Reshaping a nanobody against TnpV, swap by swap

The target is the TnpV protein from Emergencia sp. 1XD21-10, possibly a single domain of it: MNKRKISGERRKRMDLQKEEISYRKMGNVYLPEFQEDSEELIMEETVGKYGMMRARFLYEEKGATYSSMNLQGTLLPHLKEVNQTAEEMREMLIQKRVEALGLSEEMKNENPIKWVSSMQQITMEVENAIERELITI

The starting binder is a nanobody, numbered sequentially along its chain: QVQLVESGGGLVQPGRSLRLSCAASGYDLRFFSVAWYRQAPGKQRELVASITRNGSTNYADSVKGRFTISRDNGKNTVYLQMNSLKPEDTAVYYCNVRALDYWGQGTQVTVSS

In silico complex, binder last:
């Protein structure tokens, strides 16, 4: 897919699957204004899973927005709001899908393979909806 | 189980108004962006208006100033107020929740003398 020279050899490592090393795509690394060693850990603990997913998307795909919100002091409030909304949305969607499919502890015991596959499908669909509504906009 | 139900369509004369409703049952719309699309016979379905969960709106150029999308989260409903209707607005109107790819069955709007 790369018709041009790869702007960094790091793109080959993202070729097939997991974005295991997102930091390597930064190029000229923009460090936070504060030089705290635990800032990334503190951010995830502060903004949650979906807040970090949103931050990563903004950093990688909407860098100008990321920088602007960071400088204005609106980034962390935004990430917290996204995470809270995503958690509420996740809980509602999972509950409704589980109810619609009739999944129960009894079914889990009687047909565990089908239970697991059903729960995996529900989780994937719910996470995809969260991404489309809150993360990659 | 989960349905989007459009209502409020009908036959009206040019210049009149209609209000379409999109009501959901089975889950809470307040988390989602909602859009109205329309499809006239022989044409592709087109976006008419959208509203984000935070209330930001967007409109097709052909309806700006005449149509207003709004939401009432207390009634779990999104509305399309259509004023100054023209024959060109004749179409089936569909409600859509983009993140879930849910569509209603559509409601017919016909504008003619």

All structures and changes in binding described here are computed predictions, untested by experiment.

What happens with D28T/F32L, which removes a negative charge and an aromatic ring from the binder's CDR1 loop?

Result: Predicted affinity decreases, so the starting design remains the running best. Binder Phe32 rests against target Met89, Met92 and Leu93, a hydrophobic patch on a helix, while binder Asp28 only grazes Met92. The variant has no reliable bound pose. Leucine may cover the patch less fully than a ring, but either swap could be responsible.

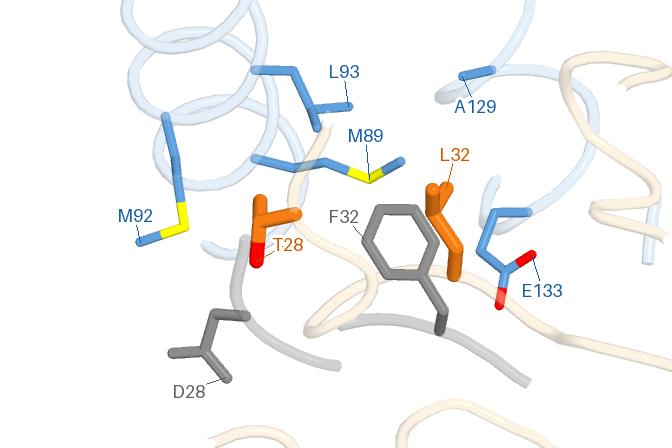
D28T/F32L near target Met89, Met92 and Leu93, with old side chains gray, new ones orange and target residues blue. The close-ups each come from a single predicted structure, whose polar contacts are dashed; the text follows the consensus of the predictions, so the two can differ.

How does the design fare with L100Q, a polar amide in place of a CDR3 leucine?

Result: It ranks far worse. Binder Leu100 lies against target Leu93, and with glutamine the complex cannot be modelled confidently. An amide is probably a poor partner for that nonpolar side chain.

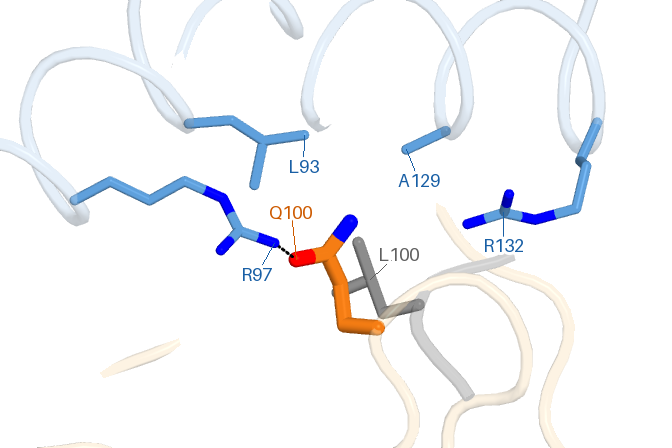
L100Q with target Leu93, Arg97, Ala129 and Arg132.

What about D28N, which keeps the shape of this CDR1 side chain and removes its charge?

Result: Predicted affinity decreases sharply, and the binder's placement becomes uncertain. The faint contact between binder Asp28 and target Met92 does not explain so large an effect.

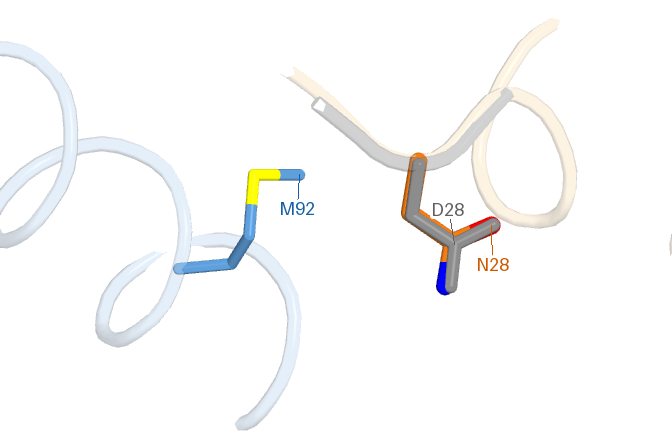
D28N laid onto the earlier design's pose, beside target Met92.

What does A99D do by putting an acid into CDR3?

Result: It is expected to reduce affinity greatly. Binder Ala99 makes a backbone hydrogen bond to target Arg132 and sits against target Glu133. No dependable pose emerges for the variant, but aspartate would plausibly crowd this close approach and bring like charge toward the glutamate.

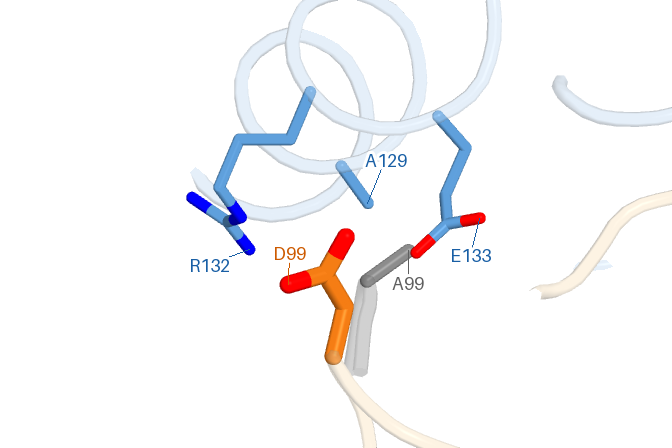
A99D with target Ala129, Arg132 and Glu133.

And A99R, with a positive charge at the same position?

Result: This too is a far poorer predicted binder, with no clear binding mode. Arginine could in principle pair with target Glu133, so charge repulsion alone cannot account for both swaps. Limited room around binder Ala99 is the likelier shared cause.

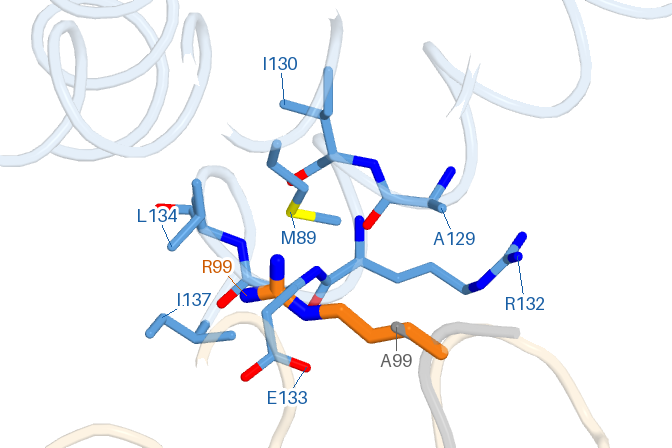
A99R superimposed on the earlier pose, with target residues including Ala129, Arg132, Glu133 and Leu134.

Where does A99Y/L100I, with a ring and a beta-branched side chain in CDR3, stand against the running best?

Result: It ranks far worse. The original binder pair meets target Arg132, Glu133 and Leu93, whereas the new pair cannot be placed reliably. A bulky tyrosine fits the crowding explanation, though isoleucine may contribute as well.

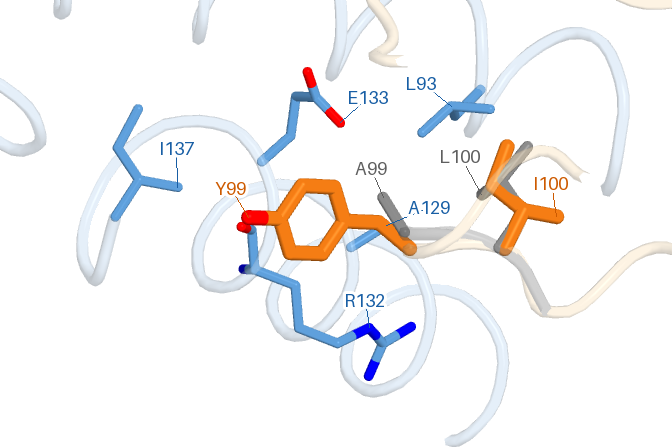
A99Y/L100I laid onto the earlier pose, near target Leu93, Arg132 and Glu133.

What follows from F32I, which trades a CDR1 ring for an aliphatic side chain?

Result: A large decrease in predicted affinity follows. Binder Phe32 covers target Met89, Met92 and Leu93, and the isoleucine design has no trustworthy pose. Both residues are hydrophobic, which suggests that the ring's reach and flat shape matter here.

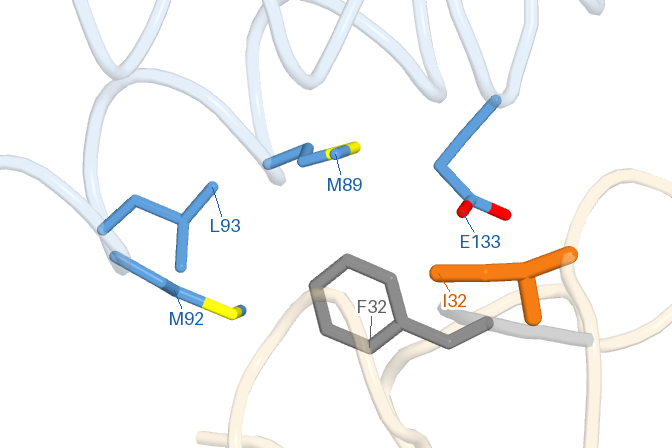
F32I with target Met89, Met92, Leu93 and Glu133.

How does G26E, which adds an acidic side chain at the start of CDR1, compare?

Result: Predicted affinity increases, and G26E joins the running best. Both glycine and glutamate merely brush target Lys96, so direct contacts do not explain the gain. Longer-range attraction to target Lys96 and Arg97 is one possibility.

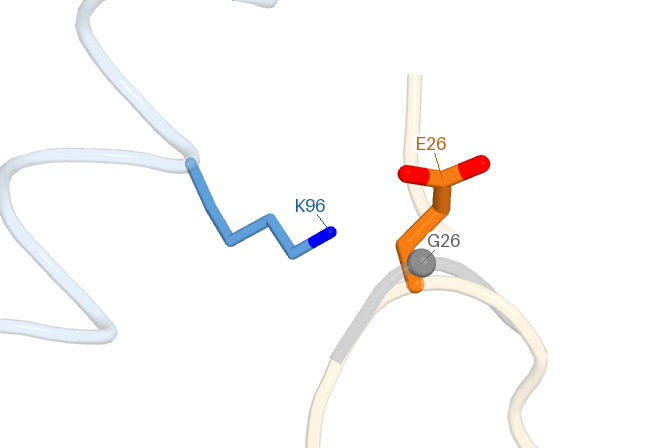
G26E beside target Lys96.

With Glu26 in the binder, what is the effect of R53L in CDR2?

Result: The design is a much poorer predicted binder. Binder Arg53 forms a salt bridge with target Glu81 and leans on target Leu134, while the variant's position on the target is unresolved. Leucine offers neither the charge nor the length of arginine, and either loss could matter.

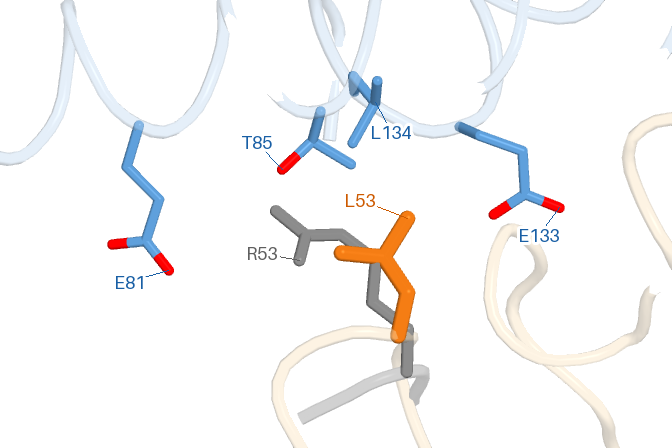
R53L with target Glu81, Thr85, Glu133 and Leu134.

What if D28I makes the CDR1 aspartate hydrophobic?

Result: The swap is expected to reduce affinity strongly, and no convincing complex is found. Again, the glancing contact with target Met92 explains little. Since the designs with threonine, asparagine and isoleucine here all rank worse, binder Asp28 may help shape its loop or supply a useful negative charge.

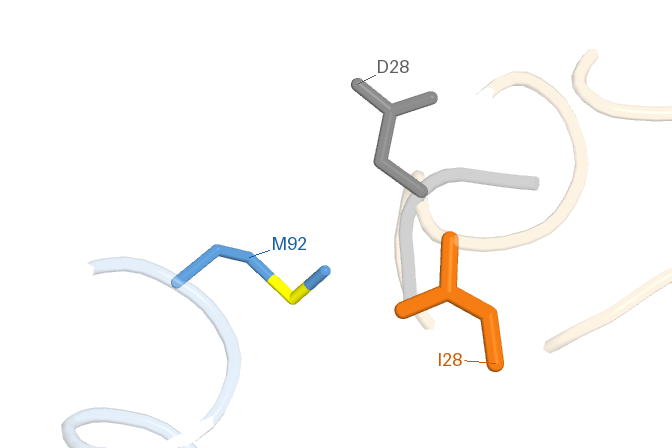
D28I overlaid on the earlier pose, next to target Met92.

What comes of R98Y/Y102Q, which replaces one CDR3 charge with a ring and one ring with an amide?

Result: The design ranks better, and both swaps are carried forward with G26E. Binder Arg98 hydrogen-bonds to the backbone of target Arg132, but holds its positive charge close to that arginine's own. Tyr98 makes a backbone hydrogen bond to the same residue and also lies against it, plausibly exchanging repulsion for packing. Binder Tyr102 skims target Arg97, and Gln102 has no lasting contact.

The CDR1 contacts shift too. Binder Glu26 gains a salt bridge with target Arg97 and packing against target Ala100. Binder Tyr27 gains a hydrogen bond to Arg97 but gives up its packing against target Leu93 and Lys96, and binder Phe32 no longer rests on target Met92. Neither swap is tested alone, so the credit belongs to the pair.

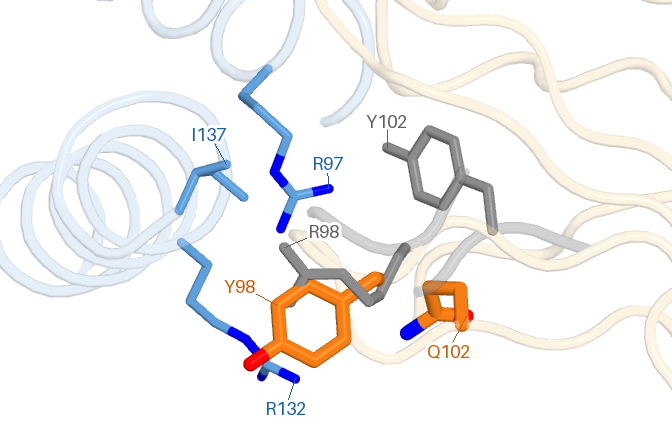
R98Y/Y102Q with target Arg97, Arg132 and Ile137.

How does this running best respond to F31Q, a polar replacement for a CDR1 ring?

Result: Its predicted affinity decreases steeply. Binder Phe31 spreads across target Glu88, Met89, Met92 and Leu93, while the glutamine design cannot be positioned with confidence. A flexible amide probably makes a poor cover for this largely hydrophobic stretch of helix.

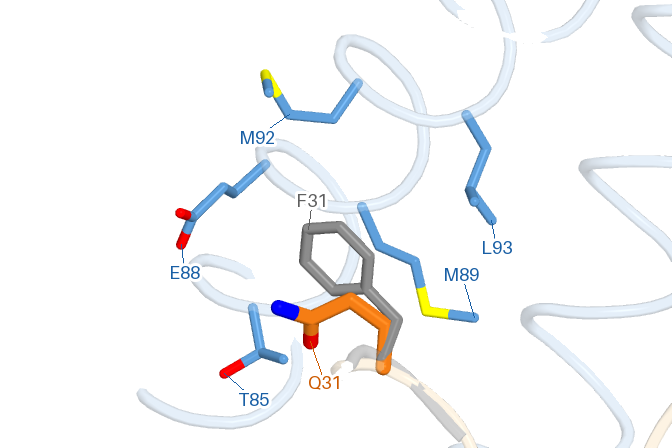
F31Q laid onto the earlier pose, among target Thr85, Glu88, Met89, Met92 and Leu93.

What about F32Y/A99S, which adds a hydroxyl group in both CDR1 and CDR3?

Result: It ranks far worse, with no well-defined pose. In the running best, binder Phe32 nestles among target Met89, Leu93, Ala129 and Glu133, and binder Ala99 fits against target Ala129, Arg132 and Glu133. A buried hydroxyl needs space and a hydrogen-bond partner. Either site may lack them, and this design cannot tell us which.

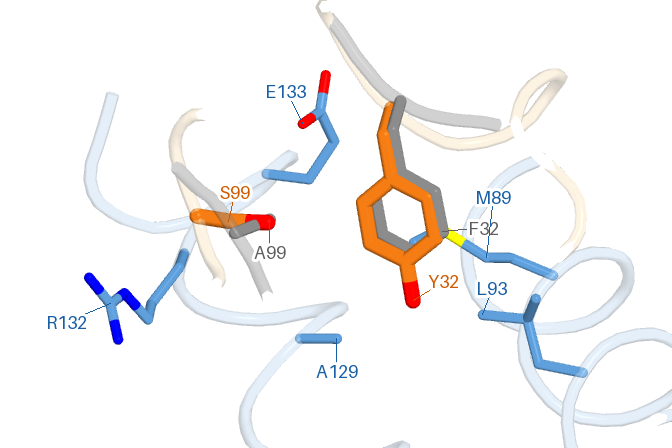
F32Y/A99S superimposed on the earlier pose, with target Met89, Leu93, Ala129, Arg132 and Glu133.

What happens when L100F enlarges the CDR3 leucine to an aromatic residue?

Result: Predicted affinity decreases greatly, and the bound arrangement becomes doubtful. By now binder Leu100 makes only light contact with target Ala129, so lost packing is not an evident cause. With glutamine also disfavored, the loop may depend on leucine's size as well as its nonpolar character.

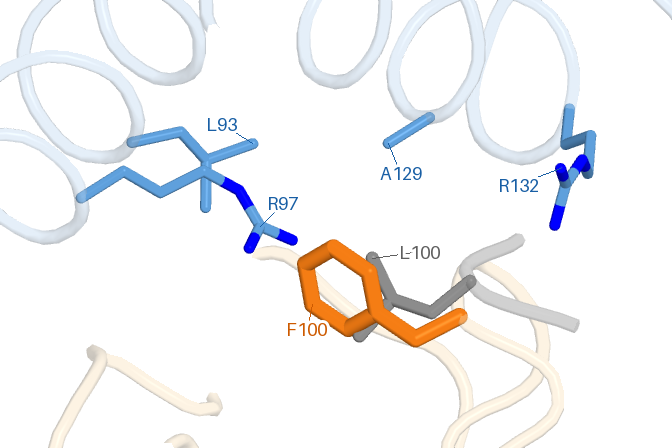
L100F with target Leu93, Arg97, Ala129 and Arg132.

How does F31Y/L100F fare, pairing that swap with a hydroxyl on a CDR1 ring?

Result: It is a far poorer predicted binder than the running best. Binder Phe31 covers target Glu88, Met89, Met92 and Leu93, and binder Leu100 grazes target Ala129, but the replacements' contacts cannot be read reliably. L100F alone already ranks far worse, so this says little about tyrosine at binder position 31.

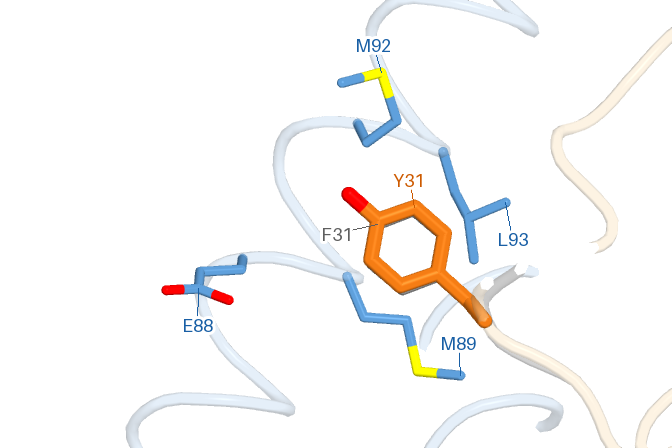
The F31Y swap with target Glu88, Met89, Met92 and Leu93.

What does Y27W, a larger aromatic side chain in CDR1, do?

Result: It is expected to enhance affinity and enters the running best. Binder Tyr27 hydrogen-bonds to target Arg97 and lies along it. Trp27 drops the hydrogen bond but keeps the packing, and extends it to target Leu93, Glu125 and Val126. The broad indole ring spans both helical stretches of the site, which seems to outweigh the lost bond.

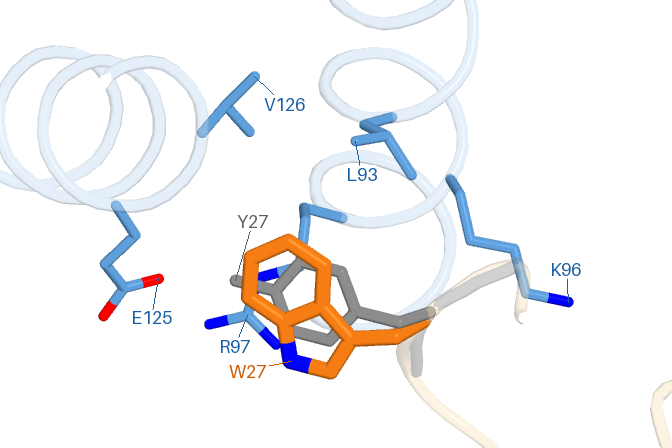
Y27W with target Leu93, Lys96, Arg97, Glu125 and Val126.

How does A99D in CDR3 behave now that the surrounding design has changed?

Result: Once more it ranks far worse and lacks a credible pose. Binder Ala99 still sits against target Ala129, Arg132 and Glu133, so the same crowding and charge repulsion probably apply.

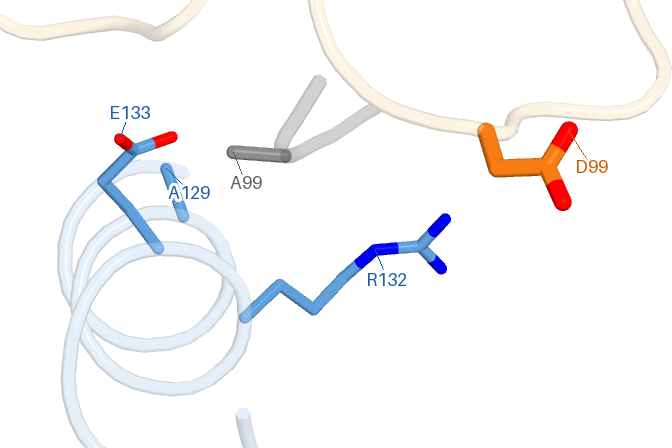
A99D laid onto the running best's pose, with target Ala129, Arg132 and Glu133.

The best design overall carries G26E/Y27W/R98Y/Y102Q. It ranks far better than the start, although its interface is predicted with only moderate confidence.

Its sequence is: QVQLVESGGGLVQPGRSLRLSCAASEWDLRFFSVAWYRQAPGKQRELVASITRNGSTNYADSVKGRFTISRDNGKNTVYLQMNSLKPEDTAVYYCNVYALDQWGQGTQVTVSS

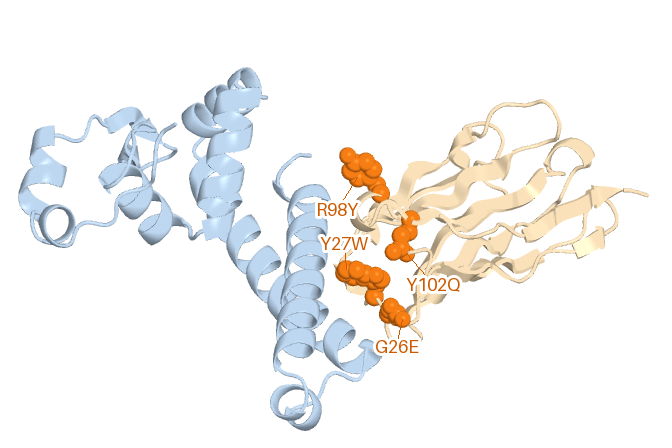
The whole final complex, with the target pale blue, the binder pale orange and the side chains changed by G26E/Y27W/R98Y/Y102Q as orange spheres.

Against this target, the predictions favor aromatic CDR1 side chains over the hydrophobic helical surface around target Met89, Met92 and Leu93. That means phenylalanine at binder positions 31 and 32, and tryptophan at 27 to reach across to target Glu125 and Val126. Beside them, an acid at binder position 26 complements target Arg97.

Along the other helical stretch, they favor a small alanine at binder position 99 and a neutral tyrosine at 98 against target Arg132, the latter tested only together with binder Gln102. Binder Ser33, never varied, hydrogen-bonds to target Glu133. Binder Arg53 is preferred to leucine, though in the final model it lies against target Glu133 and Leu134 without its earlier salt bridge.

The predictions argue against bulk or charge at binder position 99, against trading the rings at 31 and 32 for polar or aliphatic side chains, and probably against a positive charge next to target Arg132. They also favor leaving binder Asp28 and Leu100 alone, even though both make little direct contact with the target.